A histidine in a loop just ahead of a helix is the hallmark of this site, for HPr proteins use it to carry a phosphoryl group. The target is an HPr family phosphocarrier protein from Victivallis, possibly a single domain of it, and the binder is an antibody Fv. All structures and binding outcomes here are computed predictions, not assay results.

Target sequence: MMAEELVKKIVTVSNVRGLHARPAAELSKLASGFQAEVTLEREDQQESPADCRSIMGLLMMAAGKNTRLRLCAVGPDAEEAARQICAYFESGFGENE

Starting design: VH: EVQLVESGGGLVQPDGSLRLSCAVSGYSSDEFNIMNWIRQTPGKGLEWVASVNNEGYTSYNPSVKGRITISRDGSKNTFYLQMNSLRAEDTAVYYCAKLFLDSGYIGLAVWGQGTLVTVSS VL: DIQLTQSPSSLSASVGDRVTITCRASKSTSIFSSPIFNWYQQKPGRAPKLLIYAASNLESGVPSRFSGSGSGTDFTLTISSLQPEDFATYYCQQMTADGATFGQGTKVEIK

The predicted pose of the binder on its target:
Amino acid sequence: MMAEELVKKIVTVSNVRGLHARPAAELSKLASGFQAEVTLEREDQQESPADCRSIMGLLMMAAGKNTRLRLCAVGPDAEEAARQICAYFESGFGENE
Amino acid sequence: EVQLVESGGGLVQPDGSLRLSCAVSGYSSDEFNIMNWIRQTPGKGLEWVASVNNEGYTSYNPSVKGRITISRDGSKNTFYLQMNSLRAEDTAVYYCAKLFLDSGYIGLAVWGQGTLVTVSS
Amino acid sequence: DIQLTQSPSSLSASVGDRVTITCRASKSTSIFSSPIFNWYQQKPGRAPKLLIYAASNLESGVPSRFSGSGSGTDFTLTISSLQPEDFATYYCQQMTADGATFGQGTKVEIK
């Protein structure tokens, strides 16, 4: 039995190409490895948060370089989910520019 | 080359259930693929029903929410559409179709031939 | 929710005519300036076939007499010189975060 966790973070898109099809697919794969539900929402818009498992939802945010996103993770493994997803953002989605 | 073949259509009573299958050949489990069910009636044209990605994330048209479930098997080469509480308006040809994703290319590029579902008493 | 309205619903034209079909979306949708707007051709008894993606790009194998244009909420499919094999119904389509929306279709008949 695991306690329910709630984690809120700010992440920033740092790579030149932004949150395009490849990183969106990788985020979906990463998020799907956890029980927690993880959402992202642009700070500069009042739209429904995108589920990190949804490739189309992520793409539709059109999050370019320097876009700040509110991350919310809820579930028994939310802290680890948030940690790994934040690390992926910090890596620039593995793209060196 | 990806090919899609639908099966499982037929005649069903109102409030009945039916499961459609979509067999995928040439499918790679490492592709960021989104599989879709699209239905078509003679007078209403094309309507998106449901989608599922490689990781099992699903989306549904609100018109079918709670009655229809899209799923995939563990081998990732067969997709299903479970339809419950069927109504006359669910009568249609049902297609499965693969959504291709690339920078600047997002479209339903591969379709099956369709399977007919008829809901009548 | 997004609605797509095609015009006209049907038309008749002669071989060699220029044919224009329009589609209006209730809301604009794009990803990094690329419209997520497609056109499909469907012949009787067949599955739809992707013709145009991203508003203006021809899918592989599509004859060059087909072209697409438009941005925002207004899109156009043009057949520059109608051929007998172009008798079909044409659908516009816009992608959304949750799925897809199609226009009601335009039936093109040869006189």

Binder residues carry H: for the heavy chain or L: for the light; target residues have no prefix. Numbering runs sequentially along each chain. Each candidate is compared with the working design, the best so far.

## Candidate 1: H:55 and L:31

Problem: H:Glu55 in CDR-H2 packs against Lys29 and Ser32, and L:Ile31 in CDR-L1 against Leu59. What do H:Glu55Ser and L:Ile31Val do?

Solution: Computed binding goes up, and both are kept. The serine hydrogen-bonds to Ser28, while the valine meets both Leu59 and Met60. Shorter side chains may allow a closer fit, though neither can be credited alone.

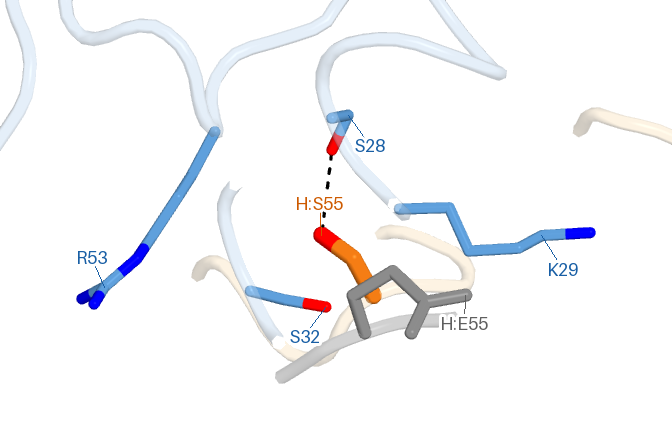
H:Glu55Ser near target Ser28, Lys29 and Ser32, with the old side chain gray, the new one orange and target residues blue. Here and below, any dashes link polar atoms that lie close in one sampled model; the text counts only contacts that most of the models share.

## Candidate 2: H:53

Problem: H:Asn53 in CDR-H2 hydrogen-bonds to Ser28 and the Arg53 backbone and rests on Ile55. How does H:Asn53Gln fare?

Solution: The substitution is computed to be favorable and joins the working design. Glutamine keeps those contacts and adds a hydrogen bond to the Ile55 backbone, probably through its longer reach. H:Ser55 loses its bond to Ser28.

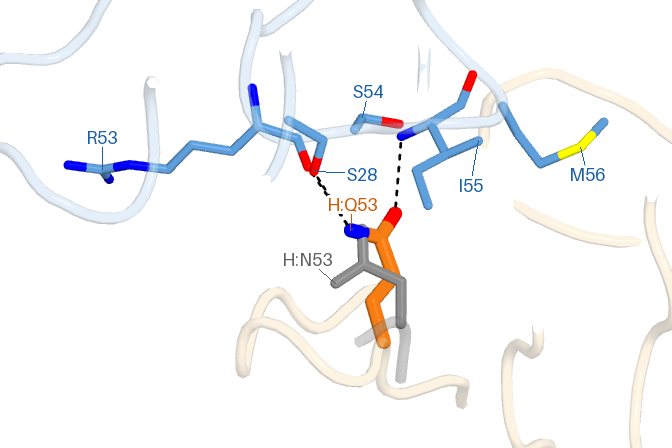
H:Asn53Gln with target Ser28, Arg53 and Ile55.

## Candidate 3: H:53, L:32 and L:95

Problem: H:Gln53 bonds to Ser28, Arg53 and Ile55. L:Phe32 in CDR-L1 covers Leu19, His20 and Ala62 through Gly64, and L:Met95 in CDR-L3 grazes Met56 and Met60. What follows from H:Gln53Asn, L:Phe32Leu and L:Met95Asp?

Solution: Computed binding goes down sharply, and the candidate is dropped. Its pose is too uncertain to assign contacts. Losing a broad aromatic ring or placing a charge beside the methionines could be responsible.

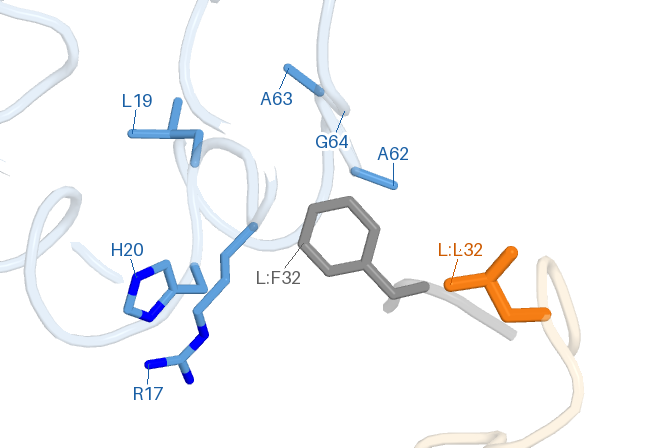
L:Phe32Leu, overlaid on the earlier pose, with target Leu19, His20 and Ala62 through Gly64.

## Candidate 4: H:34, H:57 and H:101

Problem: H:Ile34 in CDR-H1 brushes Ile55 and Met56, H:Tyr57 in CDR-H2 lies against Arg53 and Ser54, and H:Leu101 in CDR-H3 against Ile55. What about H:Ile34Leu, H:Tyr57Gln and H:Leu101Ile?

Solution: The set is computed to be strongly unfavorable and is discarded. The glutamine retains only Arg53, and the other new residues barely reach the target. Thinner packing is a plausible cause, with no single substitution to blame.

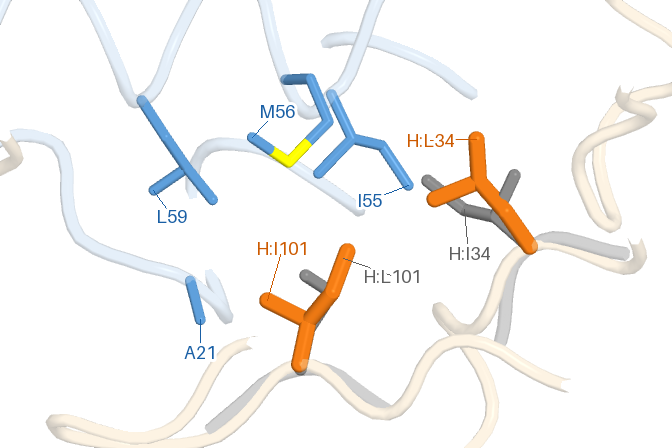
H:Leu101Ile and H:Ile34Leu with target Ala21, Ile55, Met56 and Leu59.

## Candidate 5: H:101 and H:103

Problem: In CDR-H3, H:Leu101 packs against Ile55 and H:Ser103 hydrogen-bonds to Arg17. What happens with H:Leu101Arg and H:Ser103Arg?

Solution: Computed binding goes down, so the working design stands. Neither arginine makes a lasting contact. Positive charge probably suits neither the hydrophobic patch nor the neighborhood of Arg17.

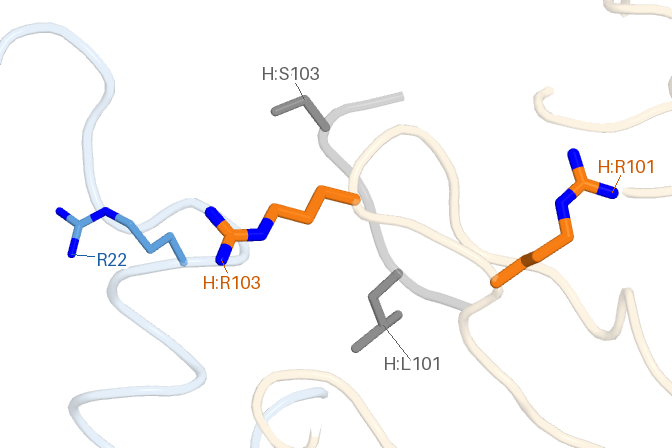
H:Leu101Arg and H:Ser103Arg near target Arg22, with the old binder overlaid on the new pose.

## Candidate 6: H:101, H:103 and H:107

Problem: H:Leu101 still meets Ile55 and H:Ser103 meets Arg17, while H:Gly107, also in CDR-H3, has no stable contact. How do H:Leu101Val, H:Ser103Asp and H:Gly107Ala fare?

Solution: Together they are computed to be favorable, and all are carried forward. The aspartate forms a salt bridge with Arg17, hydrogen-bonds to His20 and the Ala21 backbone, and packs against both. The valine rests on Met56, the alanine makes no steady contact, and H:Gln53 trades Ser28 and Arg53 for Ser54. A carboxylate suits the exposed backbone NH at the start of a helix, so the aspartate is the likeliest contributor, though it is not tested alone.

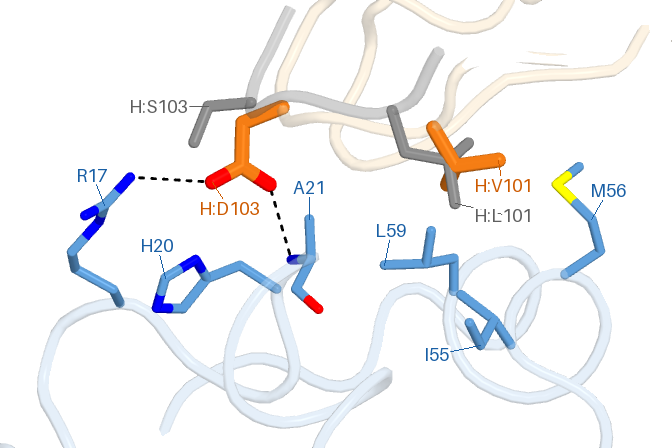
H:Ser103Asp and H:Leu101Val with target Arg17, His20, Ala21 and Met56.

## Candidate 7: H:55

Problem: H:Ser55 now sits against Ser28 and Arg53, bonding to the Arg53 backbone. What does the reversal H:Ser55Glu do?

Solution: Computed binding barely changes, and serine stays. Glutamate returns to Lys29 and Ser32, while H:Gln53 regains Ser28 and Arg53. CDR-H2 seems to have comparable alternative arrangements, which cautions against crediting serine for the gain in candidate 1.

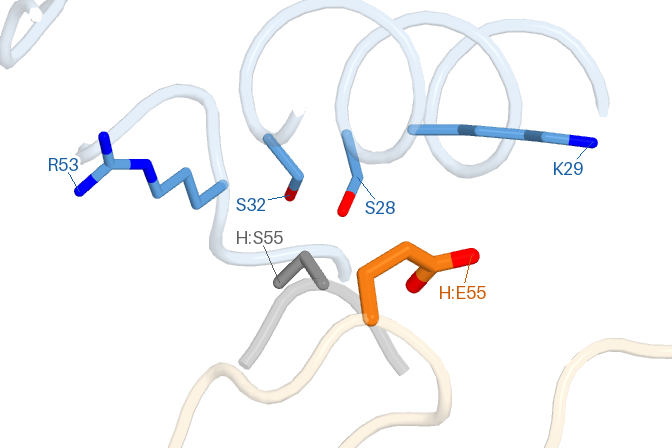
H:Ser55Glu with target Ser28, Lys29, Ser32 and Arg53.

## Candidate 8: H:53 and H:99

Problem: H:Gln53 hydrogen-bonds to Ser54 and the Ile55 backbone, and H:Leu99 in CDR-H3 skims Met56. What is the effect of H:Gln53Leu and H:Leu99Ile?

Solution: Computed binding goes down steeply, and neither is kept. H:Leu53 packs against Ile55, but its side chain cannot hydrogen-bond, and H:Ile99 has no stable contact. H:Ser55 also loses Arg53, and H:Tyr57 loses Asp51. A disrupted polar network is the likely cause, although H:Ile99 may contribute.

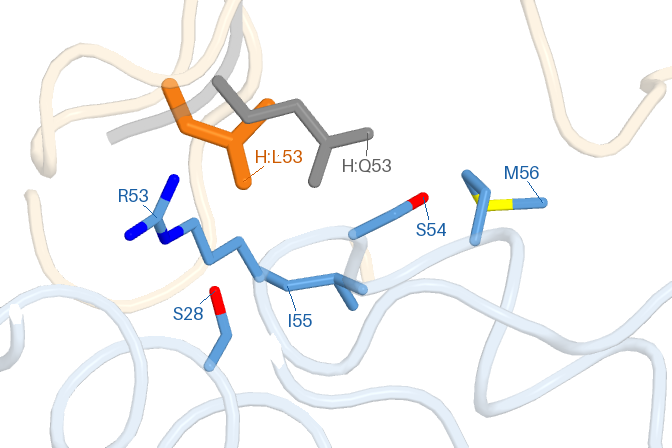
H:Gln53Leu with target Arg53, Ser54 and Ile55.

## Candidate 9: H:32

Problem: H:Phe32 in CDR-H1 leans on helical Arg22 and Ala25. How does H:Phe32Ile compare?

Solution: It is computed to be about neutral and is not adopted. Isoleucine meets Ala21, Ala25 and Ile55, apparently replacing one nonpolar contact surface with another.

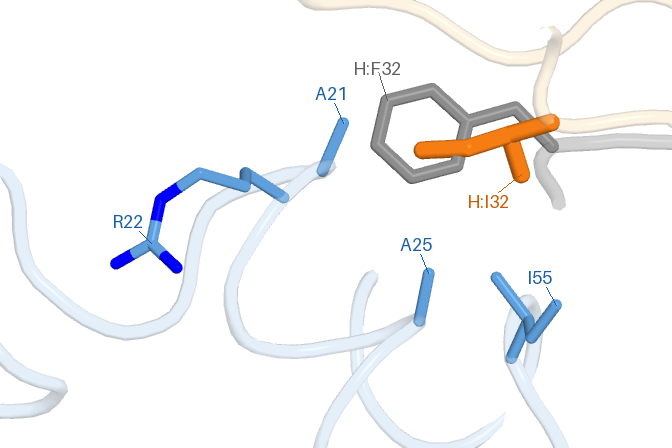
H:Phe32Ile with target Ala21, Arg22, Ala25 and Ile55.

## Candidate 10: H:32, H:53 and H:101

Problem: H:Phe32 touches Arg22 and Ala25, H:Gln53 bonds to Ser54 and Ile55, and H:Val101 rests on Met56. What comes of H:Phe32Gly, H:Gln53Asn and H:Val101Ile?

Solution: Computed binding stays about level, leaving the working design unchanged. Glycine only grazes Ala25 and Ile55, asparagine bonds to the Arg53 backbone, and isoleucine covers Ile55 and Met56. H:Ser55 switches to Ser28. Gains may offset losses, but asparagine and isoleucine are tolerated here, so they need not explain candidates 3 and 4.

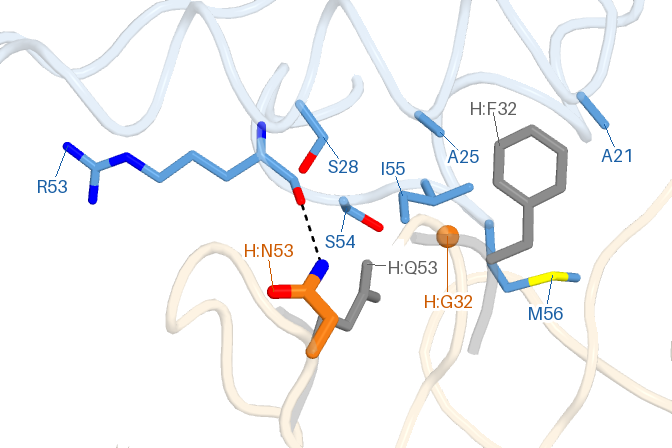
H:Gln53Asn and H:Phe32Gly with target Ala25, Arg53, Ser54 and Ile55.

## Candidate 11: H:32 and L:30

Problem: H:Phe32 packs against Arg22 and Ala25, and L:Ser30 in CDR-L1 lightly touches Met60. What do H:Phe32Tyr and L:Ser30Ala bring?

Solution: The pair is computed to make little difference and is set aside. Tyrosine lies against Ala25 and Ile55, and alanine makes no lasting contact. Probably the ring packs comparably and the serine offered little.

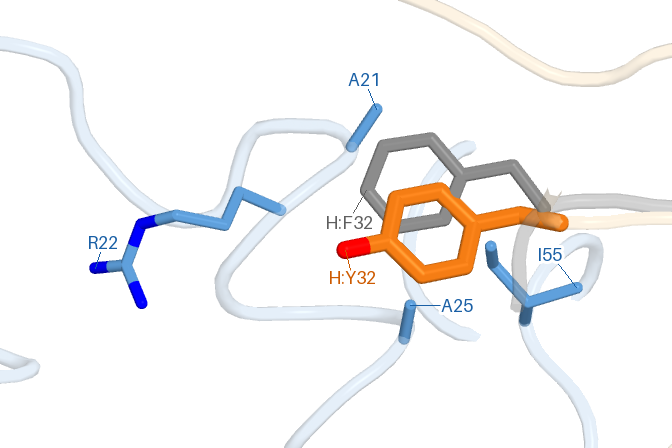
H:Phe32Tyr with target Arg22, Ala25 and Ile55.

## Candidate 12: H:101 and L:97

Problem: H:Val101 packs against Met56, and L:Ala97 in CDR-L3 brushes Ser54, Met56, Gly57 and Met60. How do H:Val101Glu and L:Ala97Tyr fare?

Solution: This combination is computed to be highly unfavorable and is rejected. Glutamate meets Ala21 instead of Met56, tyrosine packs against Met60, and H:Phe32 loses Ala25. Charge beside the hydrophobic patch, crowding by the ring, or both could explain the decline.

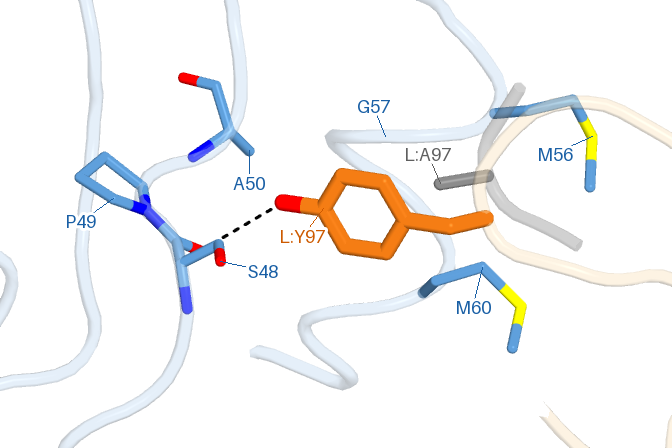
L:Ala97Tyr with target Met56, Gly57 and Met60.

## Candidate 13: H:32

Problem: With H:Phe32 still against Arg22 and Ala25, what does H:Phe32Leu do?

Solution: Computed binding is essentially unchanged, and phenylalanine remains. Leucine packs against Ala21 and Ala25. Like isoleucine, it suggests that this helix face does not require a ring.

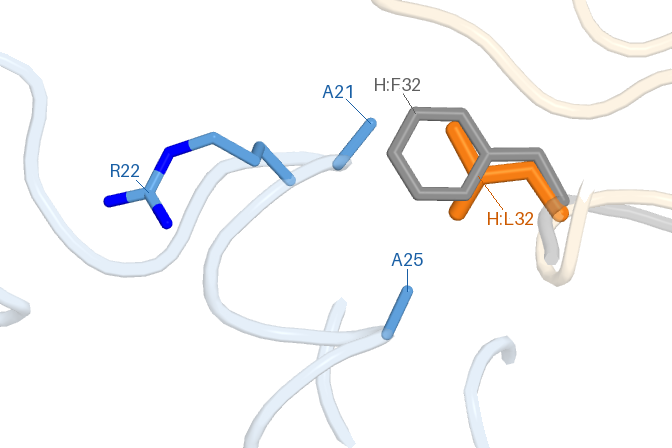
H:Phe32Leu with target Ala21, Arg22 and Ala25.

## Candidate 14: L:31

Problem: L:Val31 sits against Leu59 and Met60. What follows from L:Val31Tyr?

Solution: The substitution is computed to be roughly neutral, so valine stays. Tyrosine packs against His20 and Leu59 and hydrogen-bonds to the Ala21 backbone, while L:Met95 gains packing with Met56 and L:Ala97 with Met60. These additions may merely offset the valine's lost contact with Met60.

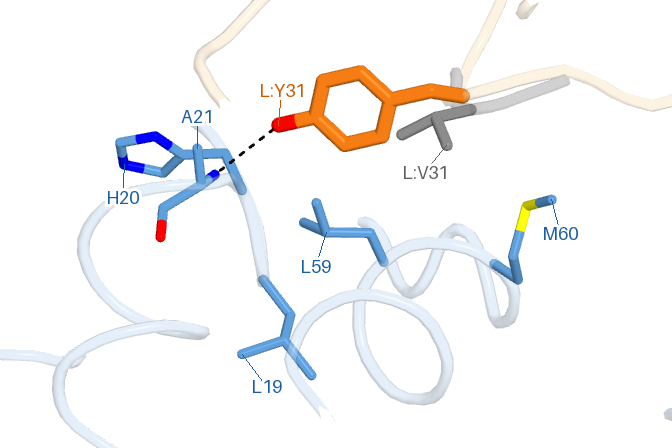
L:Val31Tyr with target His20, Ala21, Leu59 and Met60.

## Candidate 15: L:31

Problem: L:Val31 again starts against Leu59 and Met60. How does L:Val31Lys compare?

Solution: Computed binding holds about steady, and lysine is not adopted. It only skims Gln45 and Ala62. L:Thr29 loses Met60 and L:Phe32 loses Leu19 and His20, though L:Met95 and L:Ala97 again gain packing. The contacts do not clearly explain this tolerance.

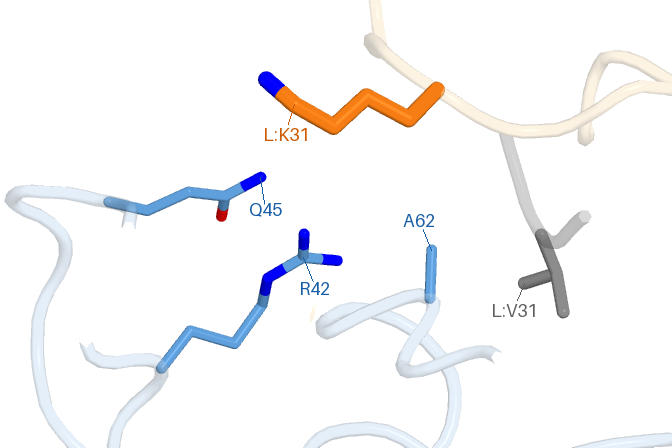
L:Val31Lys near target Gln45 and Ala62, with the old binder overlaid on the new pose.

## What the target wants

The best design is candidate 6, which carries H:Asn53Gln, H:Glu55Ser, H:Leu101Val, H:Ser103Asp, H:Gly107Ala and L:Ile31Val. Its computed binding is far above that of the starting design, and its interface is predicted with confidence.

Final design: VH: EVQLVESGGGLVQPDGSLRLSCAVSGYSSDEFNIMNWIRQTPGKGLEWVASVQNSGYTSYNPSVKGRITISRDGSKNTFYLQMNSLRAEDTAVYYCAKLFVDDGYIALAVWGQGTLVTVSS VL: DIQLTQSPSSLSASVGDRVTITCRASKSTSVFSSPIFNWYQQKPGRAPKLLIYAASNLESGVPSRFSGSGSGTDFTLTISSLQPEDFATYYCQQMTADGATFGQGTKVEIK

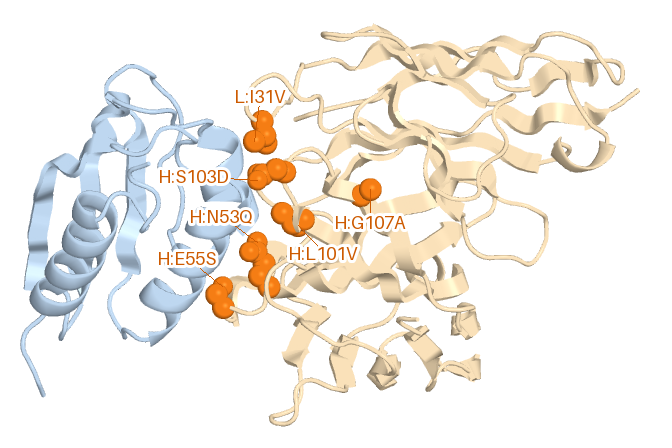
The final complex, with the target pale blue, the binder pale orange and side chains that differ from the start as orange spheres.

The predictions favor an aspartate at H:103, facing Arg17, His20 and Ala21, and an amide at H:53, preferably glutamine, to hydrogen-bond along Arg53 through Ile55. They favor nonpolar cover for the helical methionines, with H:Val101 and H:Ile106 on Met56 and L:Ile36 on Met60. The rings of H:Tyr57, over Asp51, Arg53 and Ser54, and L:Phe32, across Leu19, His20 and Ala62 through Gly64, appear worth keeping. H:32, H:55 and L:31 accept varied side chains.

The predictions argue against charge at H:101 or L:95, arginine at H:103, leucine at H:53 and bulk at L:97. These warnings, like the case for the rings, rest on combined substitutions, so each is an inference.